The surface that this nanobody covers on methionine aminopeptidase from Saccharolobus solfataricus has two parts: a pocket lined with histidines and acidic side chains, and a rim where hydrophobic patches lie among charged residues. The nanobody's CDR3 reaches into the pocket, while CDR1 and CDR2 rest on the rim.

Target sequence: MTEDELNKLLLAGKIAAKARDEVSLDVKASAKVLDICEEVESIIIENKAFPSFPCNISINSEAAHYSPTINDEKRIPEGAVVKLDLGAHIDGFISDTAITISLDSRYQRLLDASKTALEAAITNFKAGLSIGEIGRVIEKVIRAQGYKPIRNLGGHLIRRYELHAGVFIPNVYERGLGVIQSDSVYAIEPFATDGGGEVVEGKSITIYSLKNPNIKGLSSRENELIDFIYTRFNYLPFSERWLKEFSTNVDELRNNIKNLVKKGALRGYPILIEIKKGVVSQFEHTVIVKGDSIIVSTKSL

Starting nanobody: QVQLVESGGGVVQPGRSLRLSCAASGFTFSYYDMGWYRQAPGKQRELVASISSSGGRTNYADSVKGRFTISRDNSKNTMYLQMNSLKPEDTAVYYCAAGRYYEWGLSYDYWGQGTQVTVSS

The two are predicted to dock like this:
């Protein structure tokens, strides 16, 4: 890892932390989810970075993967438990962070479970440690508070222009996952729930990424859209909200995206929902491992 | 060592049934979502059915709904696919796969070798 790469990672983390901390104050009952996520994304762009993925805003039993659509009218319910998940990049050097806000004080202990689990995981995080031991730390903290970790969802290794670079950071103890590597970047994201501790896919798909730009048999318009996506986002996730410059006809745009997913050019990310509809809390930081030390790039300033 | 070993494939006449099994070892089976995929000659690999880590949720491709049933027995580290009313279009190599969600999508990290299913008269 070069000094320049490290500086880009640190700056991307600082910008993501700024957006997270400022916009979380606007998470209130009746607020439009579209307004919240556009504010996050605007702060990132105004600070000379790009969103590394569409702002996620997931409510109650929704664990992940909802981003507002074009003209989205969804509003935050009274008493909601809201996960705000966002990230920034500079030249593909990524930050990824999340916070949970509860509008119902009865869920504060659930929030504390995932937040304390994240803090404990970071305290134990070091090169050479078994990745499964991070899962043990997270699991122990969450279960001690009387909640369940989500066992089929977790954190990940990050590389340049790769949010998920093939290494899983579990929320439960597991052997055989290898060891934490030096000169590496990880997202650590404990999920706690009062439900069954498992996510399943819902029906809504609002986030996409480029999968295979070389699919044959596409129309000229479809190939133009692939080129637009690659030029703007590389292989990073995107929202239809970021495609307005390509097409102002929303129905046509959505049909093109649907066809490209069906043909294997794009990947869709369905909303993830707790299987028993339990409430979900998430906290997340990006951690840089350098030598025998770690740096939390997304820590509050 | 992680292993997924499929069995139960074969040659059958249309309208008949087969039951596939996938025996898993080397990982904590109950933590993983499981899926059956198939690949016919000249076609892309496609998801046939999936089942959540607890077994509490199943999903099916439209082409197999009502004919195929996915199940799992976490005490035996085994997943099953009951395939009824088989059609020539079901001819493919069938793969079992195990995965979990990273924040950025389901990743099937482990795959079996595949078992051939051929439906012909």
């Amino acid at each position: 890892m070069t000094e320049d790469e490290l500086n880009k990672l640190l700056l991307a983390g600082k910008i993501a932390a700024k957006a997270r901390d400022e916009v979380s104050l606007d998470v209130k009952a009746s607020a439009k989810v579209l307004d919240i996520c556009e504010e996050v994304e605007s702060i990132i762009i105004e600070n000379k970075a790009f969103p590394s993925f569409p702002c996620n805003i997931s409510i109650n039993s929704e664990a992940a993967h909802y981003s507002p659509t074009i003209n989205d009218e969804k509003r935050i319910p009274e008493g909601a438990v809201v996960k705000l998940d966002l990230g920034a990049h500079i030249d593909g050097f990524i930050s990824d962070t999340a916070i949970t806000i509860s509008l119902d004080s009865r869920y504060q202990r659930l929030l504390d479970a995932s937040k304390t689990a994240l803090e404990a995981a970071i305290t134990n995080f070091k090169a050479g440690l078994s990745i499964g031991e991070i899962g043990r730390v997270i699991e122990k903290v969450i279960r001690a508070q009387g909640y369940k970790p989500i066992r089929n969802l977790g954190g990940h290794l990050i590389r340049r222009y790769e949010l998920h670079a093939g290494v899983f950071i579990p929320n439960v103890y597991e052997r055989g996952l290898g060891v934490i590597q030096s000169d590496s970047v990880y997202a650590i994201e404990p999920f706690a729930t009062d439900g069954g501790g498992e996510v399943v896919e819902g029906k809504s798909i609002t986030i996409y990424s480029l999968k295979n730009p070389n699919i044959k048999g596409l129309s000229s318009r479809e190939n133009e859209l692939i080129d637009f996506i690659y030029t703007r986002f590389n292989y990073l996730p995107f929202s239809e909200r970021w495609l307005k410059e390509f097409s102002t006809n929303v129905d046509e745009l959505r049909n093109n995206i649907k066809n490209l997913v069906k043909k294997g050019a794009l990947r869709g990310y369905p909303i993830l929902i707790e299987i028993k509809k339990g409430v979900v809390s998430q906290f997340e930081h990006t951690v840089i491992v350098k030598g025998d030390s770690i740096i939390v790039s997304t820590k509050s300033l | 060592q992680v292993q997924l070993v499929e069995s139960g494939g074969g040659v059958v006449q249309p309208g008949r049934s087969l039951r596939l099994s996938c025996a898993a070892s080397g990982f904590t089976f109950s933590y993983y979502d499981m899926g059956w995929y198939r690949q016919a000659p000249g076609k892309q690999r496609e998801l046939v059915a999936s089942i959540s880590s607890s077994g509490g949720r199943t999903n099916y491709a439209d082409s197999v709904k009502g004919r195929f049933t996915i199940s799992r027995d976490n005490s035996k580290n085994t997943m099953y696919l009951q395939m009824n009313s088989l059609k020539p279009e079901d001819t493919a190599v069938y793969y079992c796969a195990a995965g979990r969600y990273y924040e950025w999508g389901l990743s099937y990290d482990y795959w079996g070798q595949g078992t051939q299913v051929t439906v012909s008269s």

Every structure here is a computed model, and every binding outcome is predicted from those models rather than measured. Residues are numbered sequentially along each chain, not by an antibody scheme. Each candidate adds mutations to the current lead, initially the starting nanobody, and is compared with it.

The first candidate combines G56Y and R57S in CDR2. In the current lead, Gly56 only grazes the target's Ile275, and Arg57 lies against the target's Val200. The pair is predicted to be very damaging. Tyr56 makes fuller contact with Ile275 and Ser57 still touches Val200, so the contacts do not explain the loss.

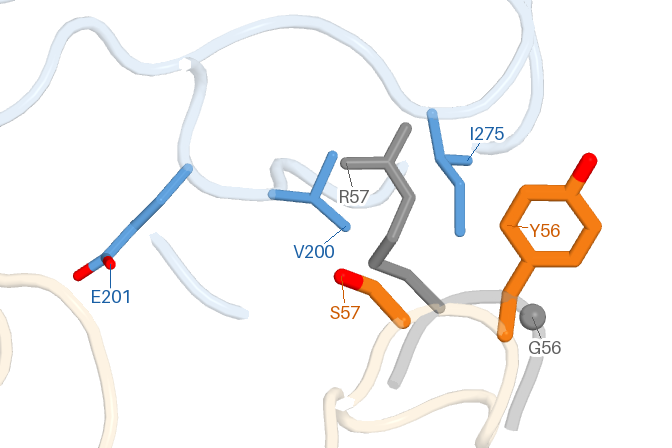
G56Y and R57S near Val200, Glu201 and Ile275, with old side chains in gray, new ones in orange and target residues in blue. Here and below, any dashes link polar atoms that lie close in one sampled model; the text follows the consensus of the predictions, so the two can differ.

The next candidate pairs R57S with Y102F, which removes the hydroxyl from a CDR3 tyrosine that rests on the target's His164, Val167 and Phe168. It ranks lower. Phe102 exchanges Val167 for the target's His156, and the neighboring Arg100 and Glu103 lose hydrogen bonds to the target backbone at Arg151 and Gly154. The loop may be seated less well, although R57S could also contribute.

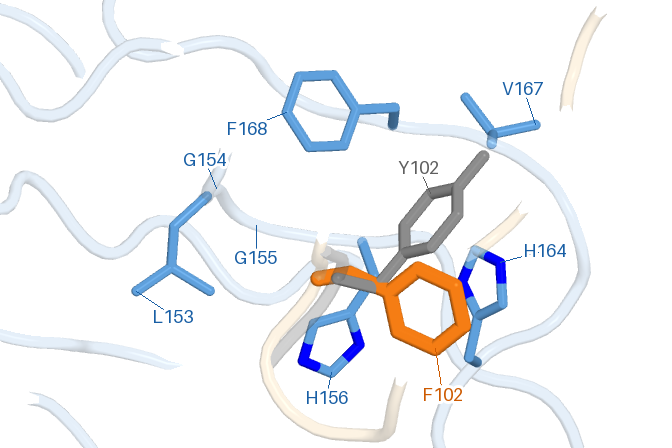
Y102F among the target's His156, His164, Val167 and Phe168.

Another candidate joins R57S to S54T. Ser54, in CDR2, hydrogen-bonds to the target's Glu198 through both backbone and side chain. This design is predicted to bind much worse. Thr54 keeps those bonds and adds packing against Glu198, and Ser57 stays on Val200. No lost contact accounts for the result, and the added packing is evidently no guarantee of a gain.

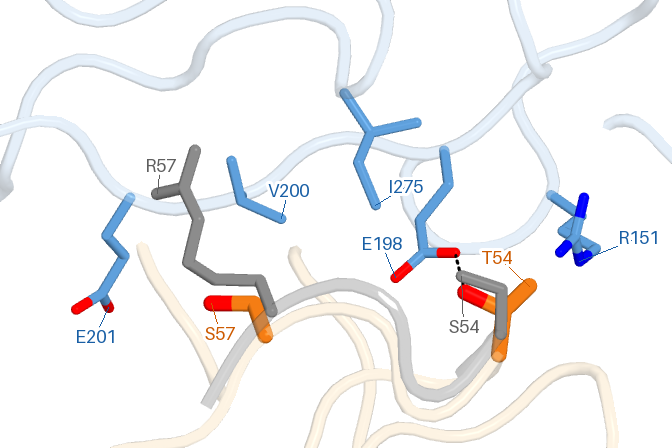
S54T and R57S beside the target's Arg151, Glu198 and Val200.

R57S is then tried with L106V, at a CDR3 position whose backbone hydrogen-bonds to the target's Arg267. The candidate ranks far lower. Val106 has no lasting contact, Ser57 only brushes the target, and the binder's bonds from Arg100 to Arg151 and from Glu103 to Gly154 disappear again. Valine branches close to the backbone and might distort the loop, but its effect is not isolated.

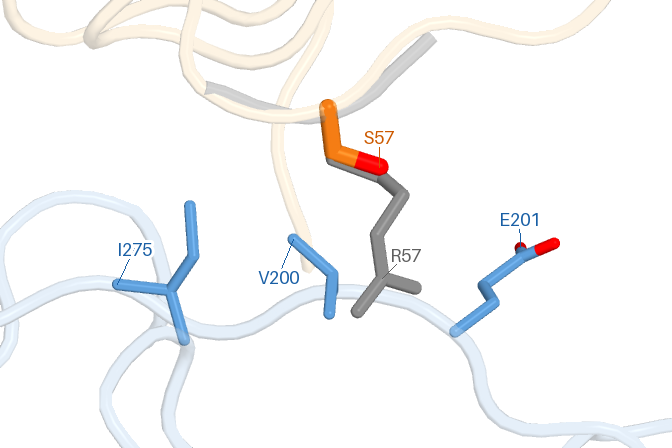
R57S near the target's Val200, Glu201 and Ile275.

The following candidate combines R57S with S50R, at a CDR2 serine that makes no consistent contact with the target. The pair is predicted to be tolerated, ranking about level, so the starting nanobody remains the current lead. Arg50 reaches the target's Glu201 and forms a salt bridge, while the binder's Arg100 loses its bond to Arg151. The bridge may offset a cost of R57S, or both mutations may matter little.

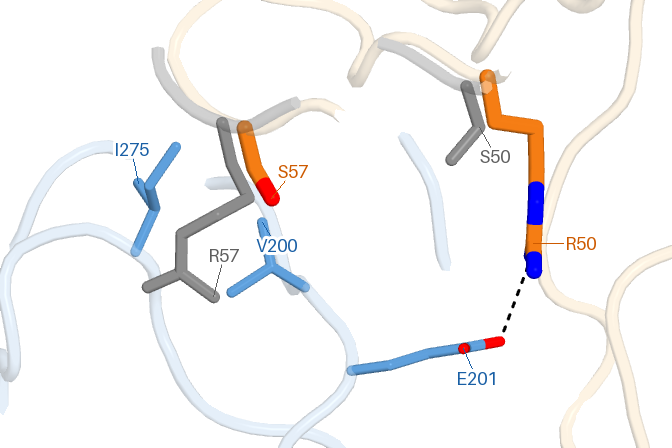
S50R and R57S with the target's Val200, Glu201 and Ile275.

Next comes a single mutation in CDR3, E103G. Glu103 sits in the pocket, hydrogen-bonding to the target's His156 and, through its backbone, to His65 and Gly154. It touches the target's Glu189 and lies near Asp85, Asp96 and Glu284. The mutation is predicted to improve binding, and this candidate becomes the current lead.

Of those contacts, Gly103 keeps only the backbone bond to His65, while the adjacent Tyr102 now reaches His156. The likely explanation is electrostatic: burying a carboxylate among other carboxylates can cost more than its hydrogen bonds repay. Removing a side chain can therefore help even when contacts are lost.

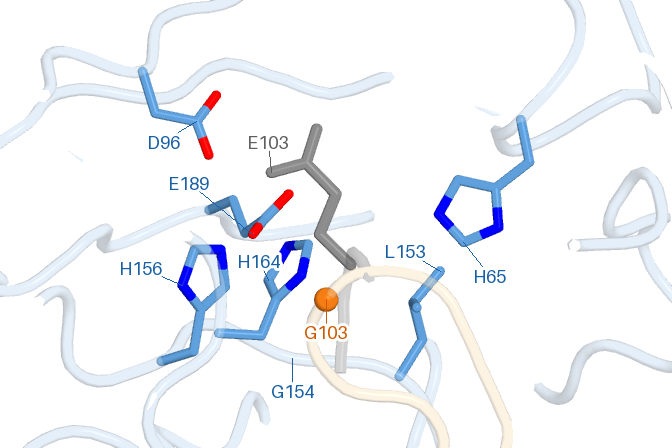
E103G amid the target's His65, Asp96, Gly154, His156 and Glu189.

On this background, R57T changes the arginine on the target's Val200, and G103E replaces the glycine bonded to the target's His65. The candidate is predicted to bind far worse. Thr57 still meets Val200, and Glu103 recovers its hydrogen bonds along with its acidic neighbors. This fits charge repulsion in the pocket, though the threonine may add to the loss.

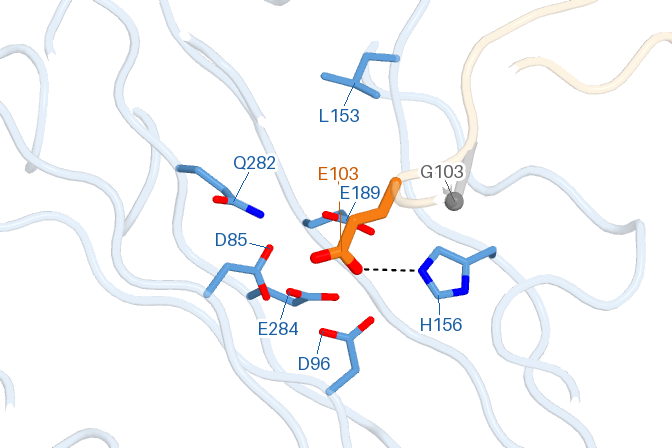
G103E surrounded by the target's Asp85, Asp96, His156, Glu189 and Glu284.

A related candidate carries R57S, G103E and S107D, the last at a CDR3 serine with no stable target partner. It ranks far below the current lead. Asp107 gains a salt bridge to the target's Arg267 and a hydrogen bond to His164, but Glu103 is again among the acids. The new pairings apparently cannot compensate for the rest of the combination.

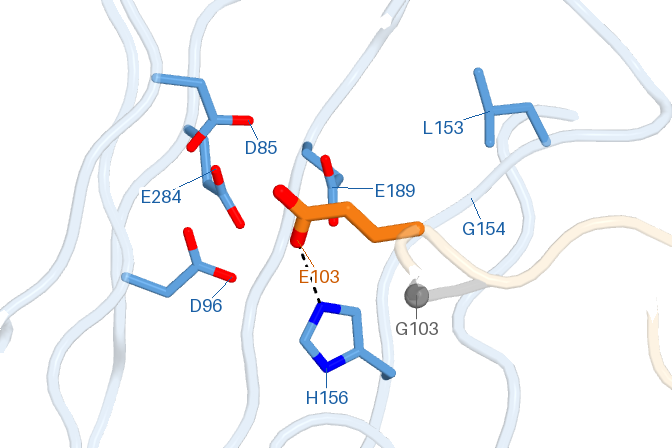
G103E with the target's Asp85, Asp96, Gly154, Glu189 and Glu284.

The next candidate combines S50R, Y102H and S107Y. Neither serine engages the target steadily, whereas Tyr102 now lies against the target's His156, Gly166, Val167 and Phe168. The combination is predicted to be advantageous, and all three mutations join E103G in the current lead.

Arg50 again bridges to the target's Glu201. His102 contacts the target's His164 and Phe168, and Tyr107 also leans on His164. Backbone hydrogen bonds return from Gly103 to the target's Gly154 and from Leu106 to its Arg267. Charge pairing on the rim and a better-seated CDR3 may both help, but no single mutation can take the credit.

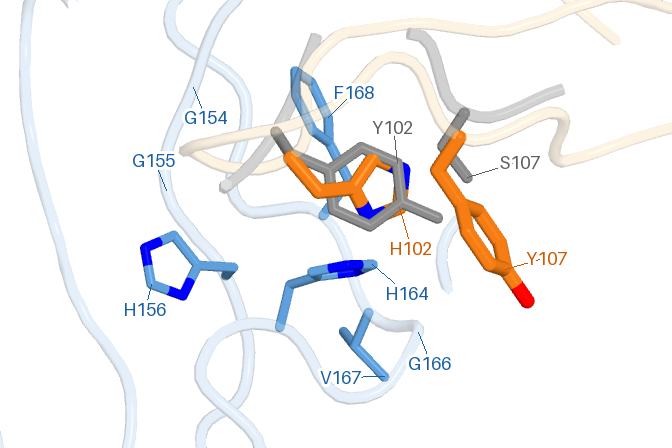
Y102H and S107Y around the target's His156, His164, Gly166 and Phe168.

In CDR1, Y31Q replaces a tyrosine lying across the target's Arg151, Val172 and Glu174. The mutation is predicted to impair binding. Gln31 keeps Arg151 and Val172 and hydrogen-bonds to the backbone of the target's Tyr173, but no longer covers Glu174. Elsewhere, the binder's Tyr107 leaves His164, and its Arg57 loses a bond it had acquired to the Glu201 backbone. A broad, rigid ring probably suits this patch better than a flexible amide.

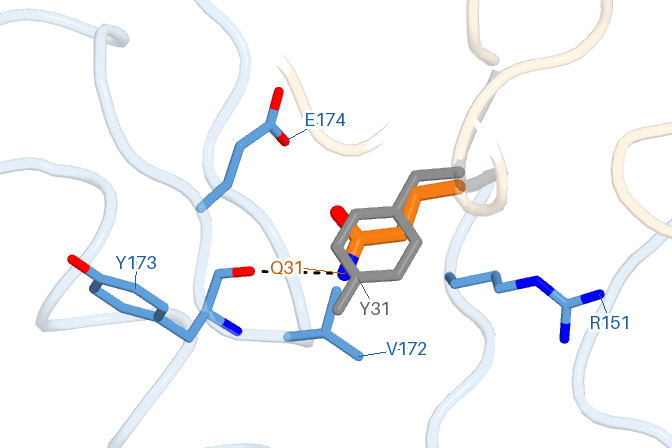
Y31Q against the target's Arg151, Val172, Tyr173 and Glu174.

S53G and W104M arrive together. Ser53 in CDR2 hydrogen-bonds to the target's Arg151 and Glu198, while Trp104 in CDR3 nestles among the target's Phe53, His65, Leu163, Ile207 and Tyr269. The candidate ranks slightly higher and becomes the current lead.

Met104 gives up Leu163 but adds the target's Pro237 and His164, including a backbone hydrogen bond to the latter. Gly53 keeps only its backbone bond to Glu198, and the binder's Ser30 loses a bond to Arg151. Flexible methionine may fit the largely hydrophobic recess well enough to outweigh these losses, but the gain is small and belongs to the pair.

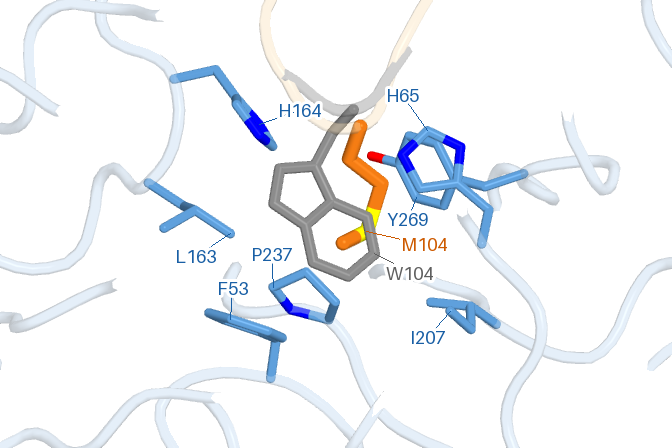
W104M among the target's Phe53, His65, His164, Ile207, Pro237 and Tyr269.

Another candidate pairs R57D with L106Y. Arg57 touches the target's Val200 and bonds to the backbone of Glu201, and the Leu106 backbone bonds to the target's Arg267. This design is predicted to bind worse. Both bonds vanish, Tyr106 finds no lasting partner, and the binder's Tyr32 loses its hydrogen bond to the target's Glu174. Aspartate may be poorly suited to a rim that already carries Glu198 and Glu201, and tyrosine, like valine before it, may disturb the backbone at position 106.

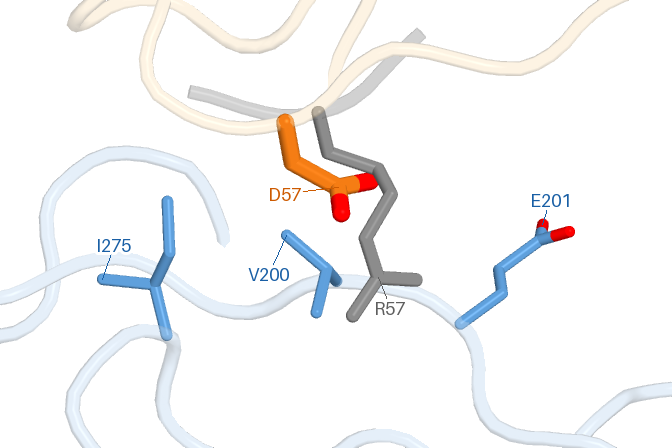
R57D beside the target's Val200, Glu201 and Ile275.

R57S is next combined with Y108W and Y110H in CDR3. Tyr108 has no regular target contact, and Tyr110 only skims the target's Leu177. The mutations are predicted to be tolerated, with no clear gain, and are not carried forward. Neither new ring engages the target, and Ser57 keeps Val200 while losing the bond to Glu201. Arg57 thus seems replaceable here. Both tolerated candidates with R57S contain Arg50, which hints at compensation without proving it.

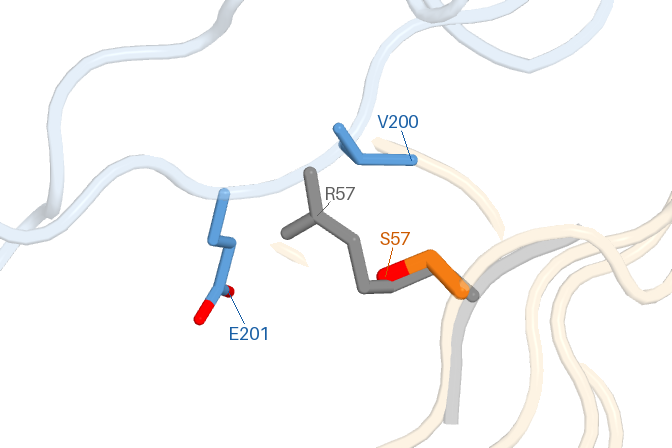
R57S next to the target's Val200 and Glu201.

A further candidate alters CDR3 with Y101K, M104H and Y107D. Tyr101 contacts the target's Asn152, Leu153, Val199 and Leu272 and hydrogen-bonds to Glu201. Met104 occupies the hydrophobic recess, and Tyr107 rests on the target's His164. The set is predicted to impair binding severely.

Lys101 preserves the backbone bonds at its position but loses much of the packing and the hydrogen bond to Glu201. His104 bonds to the target's Asp85 and Asp96 and leaves Ile207, Pro237 and Tyr269, while Asp107 trades His164 for a salt bridge to Arg267. Exchanging hydrophobic packing for polar contacts probably causes the loss, although the three effects cannot be separated.

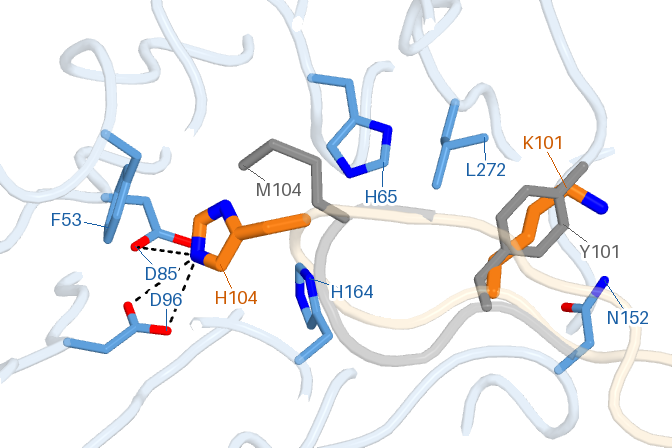
Y101K and M104H with the target's Phe53, Asp85, Asp96, Asn152 and Leu272.

The best design overall carries S50R, S53G, Y102H, E103G, W104M and S107Y. It is predicted to bind far better than the starting nanobody, and its interface is modeled with confidence.

Final nanobody: QVQLVESGGGVVQPGRSLRLSCAASGFTFSYYDMGWYRQAPGKQRELVARISGSGGRTNYADSVKGRFTISRDNSKNTMYLQMNSLKPEDTAVYYCAAGRYHGMGLYYDYWGQGTQVTVSS

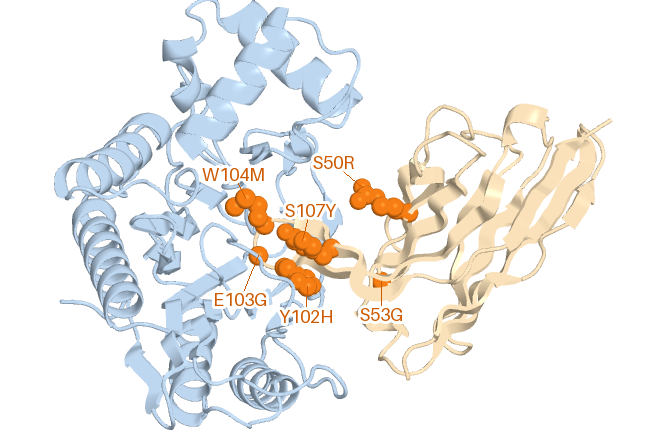
The whole final complex, with the target in pale blue, the binder in pale orange and the side chains that differ from the start as orange spheres.

Against this target, the predictions favor a CDR3 that enters the acidic pocket without bringing a negative charge. Glycine at binder position 103 is the best-supported choice, since its benefit appears in a single mutation. Around it, the favored loop has Tyr101 packed broadly and bonded to the target backbone, a hydrophobic side chain such as methionine at 104, and rings at 102 and 107 near the target's Phe168 and His164. These preferences come from combined mutations and are less certain.

On the rim, the models favor an aromatic residue at binder position 31 and partners for the target's glutamates: Arg50 for Glu201, Arg100 and Tyr32 for Glu174, and Ser54 and the adjoining backbone for Glu198. Keeping the binder's Leu106 and Arg57 is the cautious choice, although serine at 57 is sometimes tolerated. The predictions argue against glutamate at 103 and against giving up packing at 31, 101 or 104 in return for polar contacts.